Substitutions in a minibinder against an Rrf2 family regulator

The target was an Rrf2 family transcriptional regulator from the Cyanobacteriota/Melainabacteria group.

Target sequence: MKITFKGDYALKAVLDLAMYYDKPQSVDEISKRQDIPYKFLEQILLQLKKGRFVKSLRGRNGGYVLAHKPAQITLGQIVRFVDGPVEPISCAFAAKPSPCNYSGNCVLREVFCDIGKMIAEKVDNITFENLKERQKKNIAKTKKYLDYSI

Starting binder: SPLSAEVLESLMEKIQQLMEMVRNGASEEELEEMKNIIKDELAENPGAEDELEAFEHIVRIAEESGDADDFLDLLEVMYEVLEHELEEAQQ

In silico complex, binder last:
Amino acid sequence: MKITFKGDYALKAVLDLAMYYDKPQSVDEISKRQDIPYKFLEQILLQLKKGRFVKSLRGRNGGYVLAHKPAQITLGQIVRFVDGPVEPISCAFAAKPSPCNYSGNCVLREVFCDIGKMIAEKVDNITFENLKERQKKNIAKTKKYLDYSI
Amino acid sequence: SPLSAEVLESLMEKIQQLMEMVRNGASEEELEEMKNIIKDELAENPGAEDELEAFEHIVRIAEESGDADDFLDLLEVMYEVLEHELEEAQQ
């Protein structure tokens, strides 16, 4: 599994909106906080809107918000939407006869199917609520160390 | 400010050409020439400041990374940006 720059920017955008849950954030605000070029972020948010992960609110106090609670959005959902499957092979493909097996199955394909299941399980059990809480702890930890070192 | 459809189509063609050059292992001199052509076209069009900033950002990241796949990934995002703007310009 490889995360593209588009995938990275999409994950950063969703996490940013999760940190400010239910408070509309402008493209400019997210762009500056996440160091993502404005035009890239604008396009990524439009795609996330088409995927129903975010919605836009019009008006002076408008901007983008998550379409669902952070606990209802998983890491795997965003990665698959932007970059495609997280599994190296599908288990349906792994079950097909192959030249490397003597019983109709290939042990190599079975191993990669098992690895794919482990990856899918991990990313599908990490929510943006989990990520938001980890990020808050990391920010507090960094601030504590800076205060201690000064 | 929206760019004209003609300018957007020209830029999209050049971005595609740059991607092809990267895939085919064009020389650093050839890549630099195309990067400058794209920067110049963006700079000559009032209202393309955000697009120019995005393209310059791509060039910086790709140079720091040294990975052609990273450059291609970012160029694809730039192409999508221009494609969306073209769709809006034609409505």

All structures and effects on binding were computed by a model, not measured.

With D70I included, the binder was predicted to underperform the running best, at this point the starting design. Ile70, in the binder's fourth helix, rested against target Phe5 as Asp70 had. Binder Asp69 gained a salt bridge to target Lys2, but binder Leu74 lost contact with target Tyr9. The greasier side chain apparently added no useful packing.

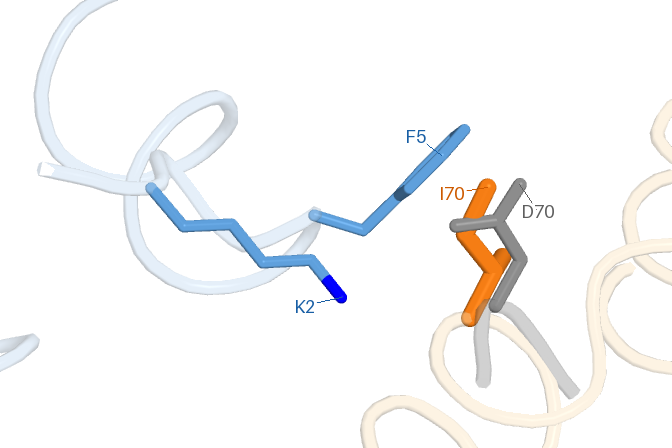
D70I near target Lys2 and Phe5, with the old side chain gray, the new one orange and target residues blue. Dashes in these pictures mark polar contacts in a single prediction; the text follows the consensus of the predictions, so the two can differ.

The D50S/I61V/D70N/E85V substitutions sharply reduced predicted affinity, and the model could not place the binder reliably. Binder Asp50 and Glu85 had met target Lys39, while binder Ile61 and Asp70 had touched target Phe5. Removing acids around the lysine and trimming the packing on the ring could both have hurt.

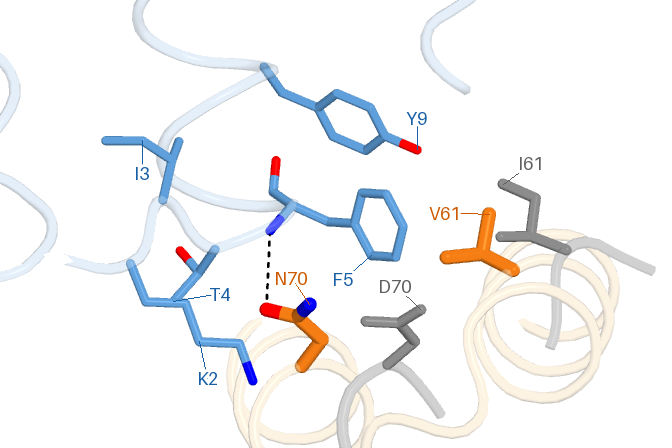
D70N and I61V near target Lys2, Thr4, Phe5 and Tyr9.

Benchmarked against the running best, the V77I variant ranked higher for predicted binding. Val77, in the binder's fourth helix, had touched target Lys6 and Phe40. Isoleucine kept both and also reached target Phe5 and Tyr9, suggesting that its extra carbon filled space among the aromatic rings. V77I was carried forward.

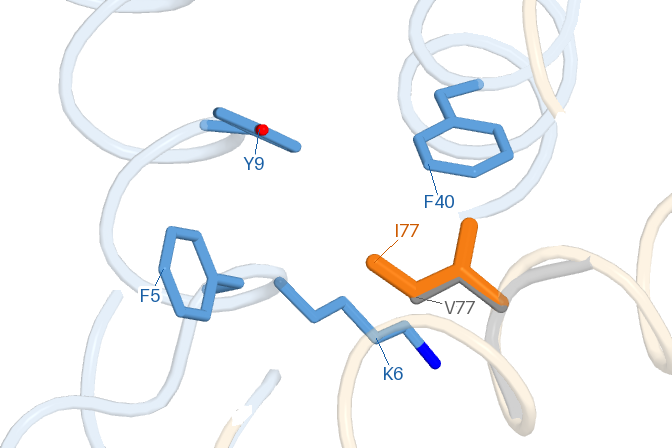
V77I with target Phe5, Lys6, Tyr9 and Phe40.

When A54T/D73Y/L74F/E80K was put into the binder, predicted affinity fell steeply, leaving no dependable pose. Binder Glu80 had formed a salt bridge with target Lys6 and a hydrogen bond with target Gln47, so a lysine there might be repelled. The other substitutions added bulk against target Thr4, Phe5, Tyr9 and Phe40, and may have crowded them.

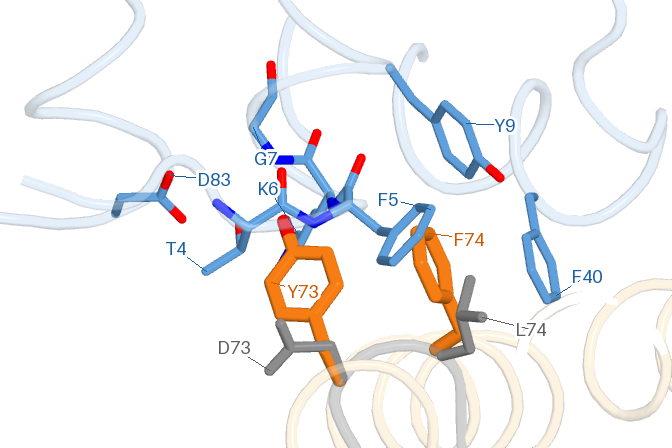
L74F and D73Y laid onto the earlier pose, near target Thr4, Phe5, Tyr9 and Phe40.

The binder was next changed by I58V/D73P/I77N/E85D. What followed was a large predicted impairment and an uncertain placement. Proline tends to break helices, and asparagine put a polar group where binder Ile77 had sat among the target's rings. The side chains facing target Phe40 and Lys39 from positions 58 and 85 also became shorter.

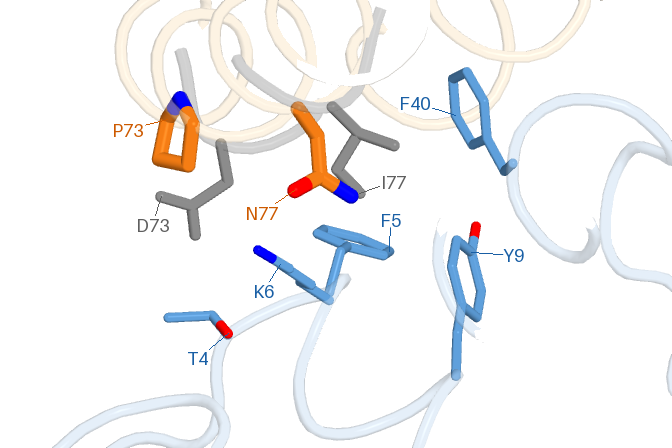
I77N and D73P laid onto the earlier pose, near target Phe5, Lys6, Tyr9 and Phe40.

Carrying I37V, the binder was expected to track the running best closely. This position lay in the binder's second helix, and neither side chain made lasting contact with the target. The substitution was not kept.

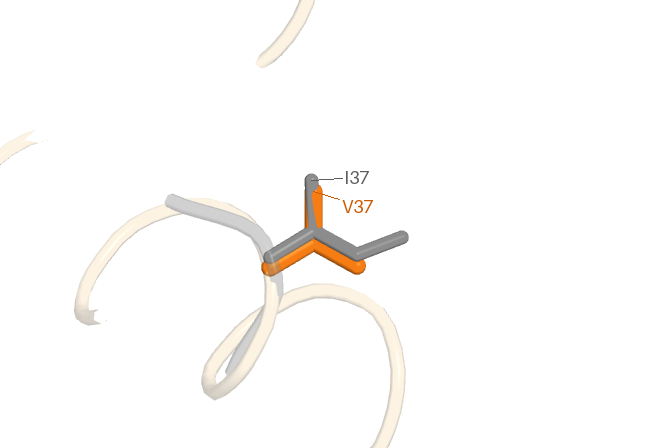
I37V, with no target residue close enough to draw.

The I61Y/D73L/L74I/V81N substitutions greatly lowered predicted affinity, and no trustworthy pose emerged. The first three reshaped the binder's surface against target Phe5. Binder Val81 had lain against target Lys39, Phe40 and Gln43, where a polar asparagine may have been a poor substitute.

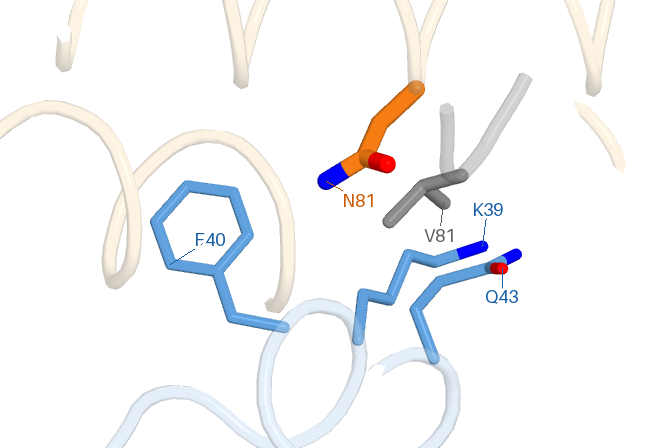
V81N with target Lys39, Phe40 and Gln43.

Set against the running best, the D50L/A54V/L74A/H84Y variant ranked far lower for predicted binding, with its position on the target unresolved. It removed an acid beside target Lys39, enlarged the residues facing target Phe40 and Leu46, and cut back the leucine that had covered target Phe5 and Tyr9. Any of these could have contributed.

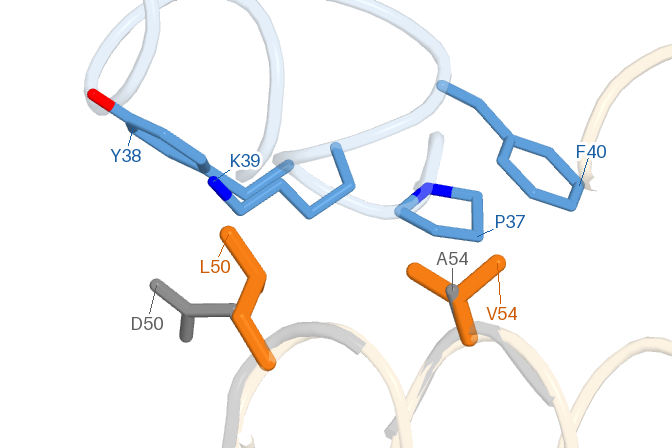
D50L and A54V laid onto the earlier pose, near target Pro37, Tyr38, Lys39 and Phe40.

When D73I/L74N/V81S/E85L went in, predicted affinity dropped a long way and the pose shifted. Binder Asn74 hydrogen-bonded to the backbone of target Phe5, and binder Ser81 to target Lys6 and Gln43. However, Leu85 could not keep the salt bridge to target Lys39, and binder His57 and Ile58 came away from target Tyr9, Pro37 and Phe40. New hydrogen bonds apparently did not repay the lost packing and charge pairing.

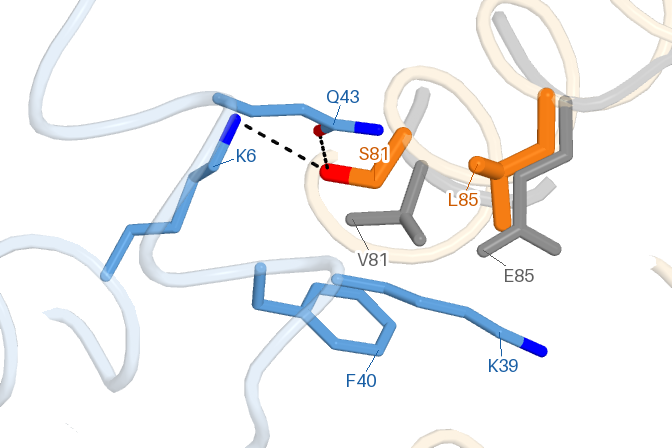
V81S and E85L with target Lys6, Lys39, Phe40 and Gln43, the old binder laid onto the new pose.

Another design introduced A54I/M78F/E80K/V81A. The predicted result was severe impairment, without a credible pose. Binder positions 54, 78 and 81 had all touched target Phe40, so the fit around that ring was altered from several sides. The charge facing target Lys6 was also reversed again.

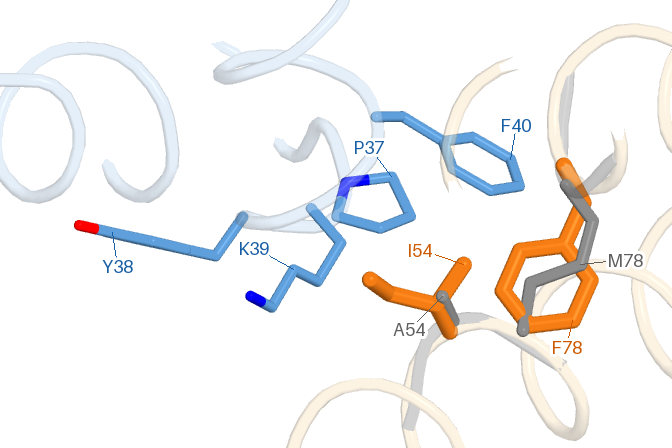
A54I and M78F laid onto the earlier pose, near target Pro37, Lys39 and Phe40.

With E51D/A54G/D73N/L74A included, the binder was predicted to fall far short of the running best. The shorter Asp51, in the binder's third helix, lost the salt bridge to target Lys39, and Gly54 only grazed target Pro37 and Phe40. Binder positions 73 and 74 let go of target Phe5, and positions 74 and 77 of target Tyr9. The smaller side chains seem to have left the interface underfilled.

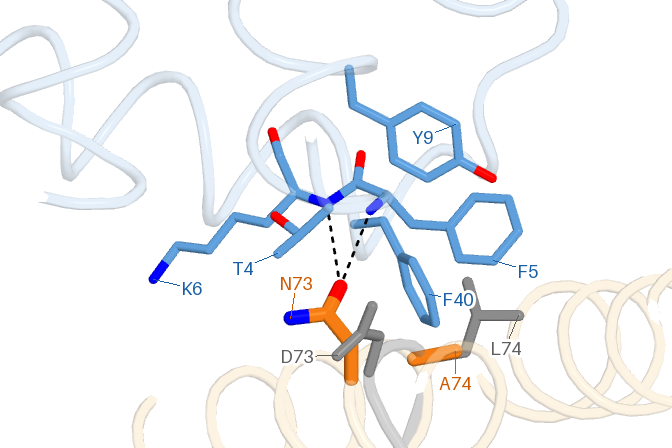
D73N and L74A with target Thr4, Phe5, Tyr9 and Phe40.

The D67Q/D73H/I77W/V81D substitutions strongly reduced predicted affinity. Binder Trp77 kept the isoleucine's contacts and added target Ile44 and Gln43, while binder Asp81 paired with target Lys39 but left Phe40. Binder Ala54 and Met78 also lost that ring, and Gln67 and His73 gave up contacts with target Lys2, Thr4 and Phe5. A well-connected tryptophan may thus have come at its neighbors' expense, though it was never tried alone.

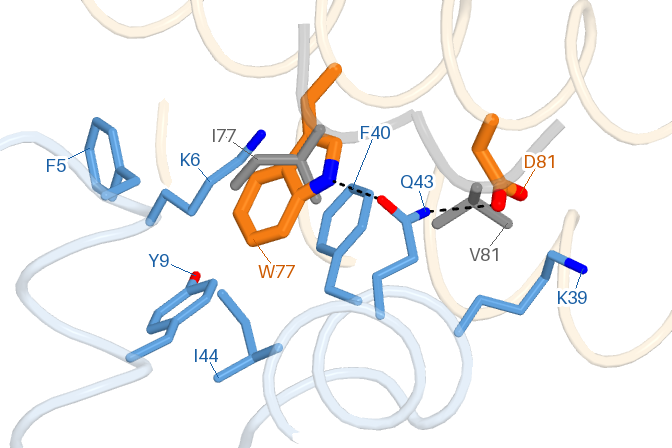
I77W and V81D with target Lys39, Phe40, Gln43 and Ile44.

Compared with the running best, the D50W/A54L/D70S/E80A variant ranked much lower for predicted binding and could not be placed with confidence. Binder Asp70 and Glu80 had formed salt bridges with target Lys2 and Lys6, which serine and alanine cannot do. The bulk added at positions 50 and 54 may also have obstructed target Lys39 and Phe40.

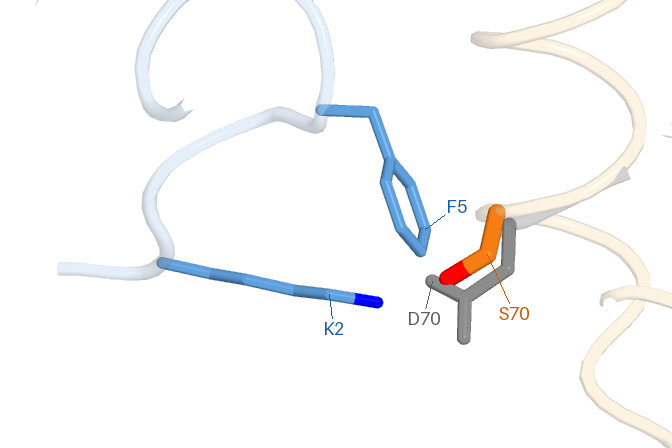
D70S laid onto the earlier pose, near target Lys2 and Phe5.

When K39M/A48G/I77F/M78F was put into the binder, predicted affinity rose. Binder positions 39 and 48 made no stable target contact before or after. Binder Phe77 kept target Lys6 and Phe40 but traded Phe5 and Tyr9 for Gln43 and Ile44, while binder Phe78 lay against Phe40 as the methionine had. Binder Asp73 gained a hydrogen bond to the backbone of target Phe5, and binder Ala54 lost Phe40. Aromatic packing around Phe40 is a plausible cause, but no substitution was isolated, and M78F had already appeared in a much poorer design. All four were carried forward.

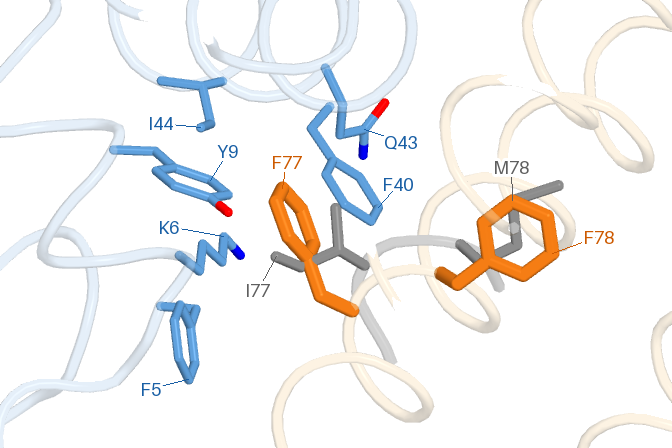
I77F and M78F with target Lys6, Phe40, Gln43 and Ile44.

The binder was then changed by E29A, with no net effect on predicted binding. Neither side chain at this site in the binder's second helix engaged the target, and the running best stood.

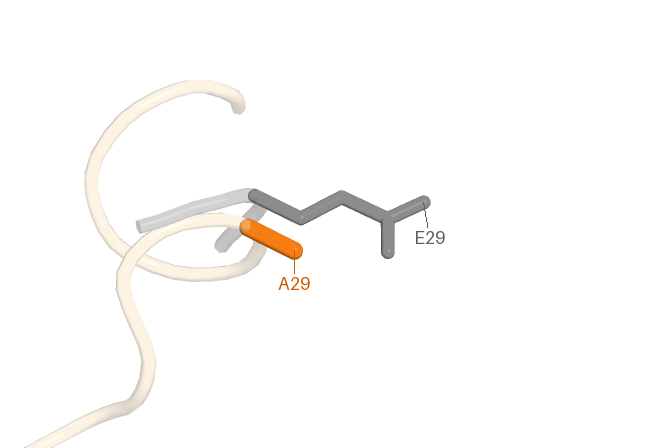
E29A, with no target residue near enough to show.

With A54V/H57Y/E80D/H84S in place, the binder was expected to lag far behind the running best. Binder Val54 reached target Lys39 and Phe40, and binder Tyr57 kept the histidine's hydrogen bond to target Tyr9 while adding packing. But binder Asp80, though still paired with target Lys6, lost target Gln47, and Ser84 scarcely reached target Gln43. Those losses may have mattered, although the contacts hardly explain so large a drop.

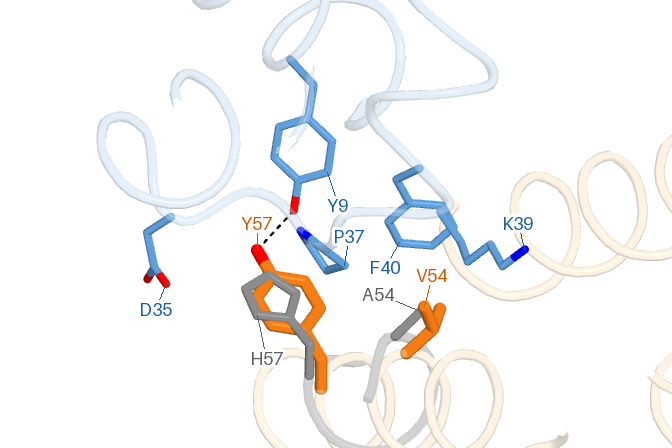
H57Y and A54V with target Tyr9, Pro37, Lys39 and Phe40.

The E56Q substitution was about neutral for predicted affinity. Position 56, in the binder's third helix, made no persistent target contact with either residue. Binder Glu85 gained some packing on target Lys39, but the substitution was not kept.

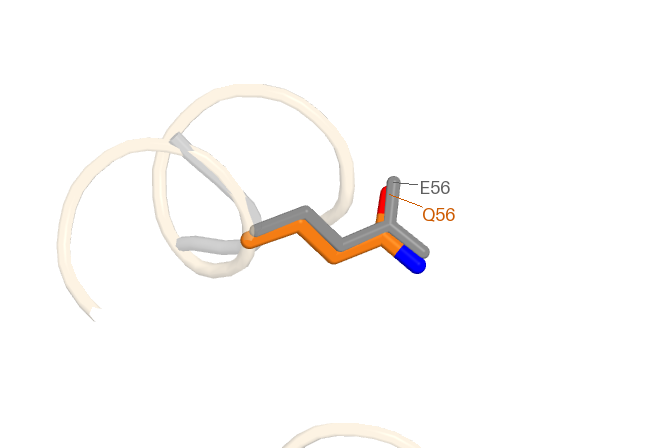
E56Q, with no target residue within drawing distance.

The best design overall was K39M/A48G/V77F/M78F relative to the start, with Phe77 reached by way of isoleucine. Its predicted binding was far better than the starting binder's, and its interface was modelled with confidence.

Final binder: SPLSAEVLESLMEKIQQLMEMVRNGASEEELEEMKNIIMDELAENPGGEDELEAFEHIVRIAEESGDADDFLDLLEFFYEVLEHELEEAQQ

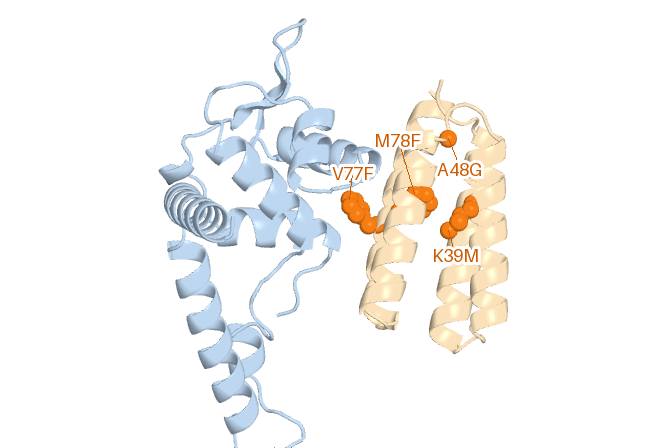
The final complex, with the target pale blue, the binder pale orange and side chains that differ from the start as orange spheres.

The predictions favor a binder whose third and fourth helices cover target Phe5 and Phe40 with nonpolar side chains. Binder Ile61 and Leu74 served the first ring, and Ile58, Phe77, Phe78 and Val81 the second. Position 77 gave the clearest lesson: isoleucine beat valine on its own, and phenylalanine belonged to a further gain. Around this core, the predictions favor acids facing the target's lysines, with binder Asp70 at Lys2, Glu80 at Lys6, and Glu51 and Glu85 at Lys39. Binder His57, Asp73 and Glu80 added hydrogen bonds to target Tyr9, the Phe5 backbone and Gln47.

The predictions argue against removing, shortening or reversing those acids, placing polar residues at binder positions 74, 77 or 81, shrinking Leu74 and replacing the small Ala54. These warnings come almost entirely from combined substitutions, so each is tentative. Single substitutions away from the interface made little predicted difference.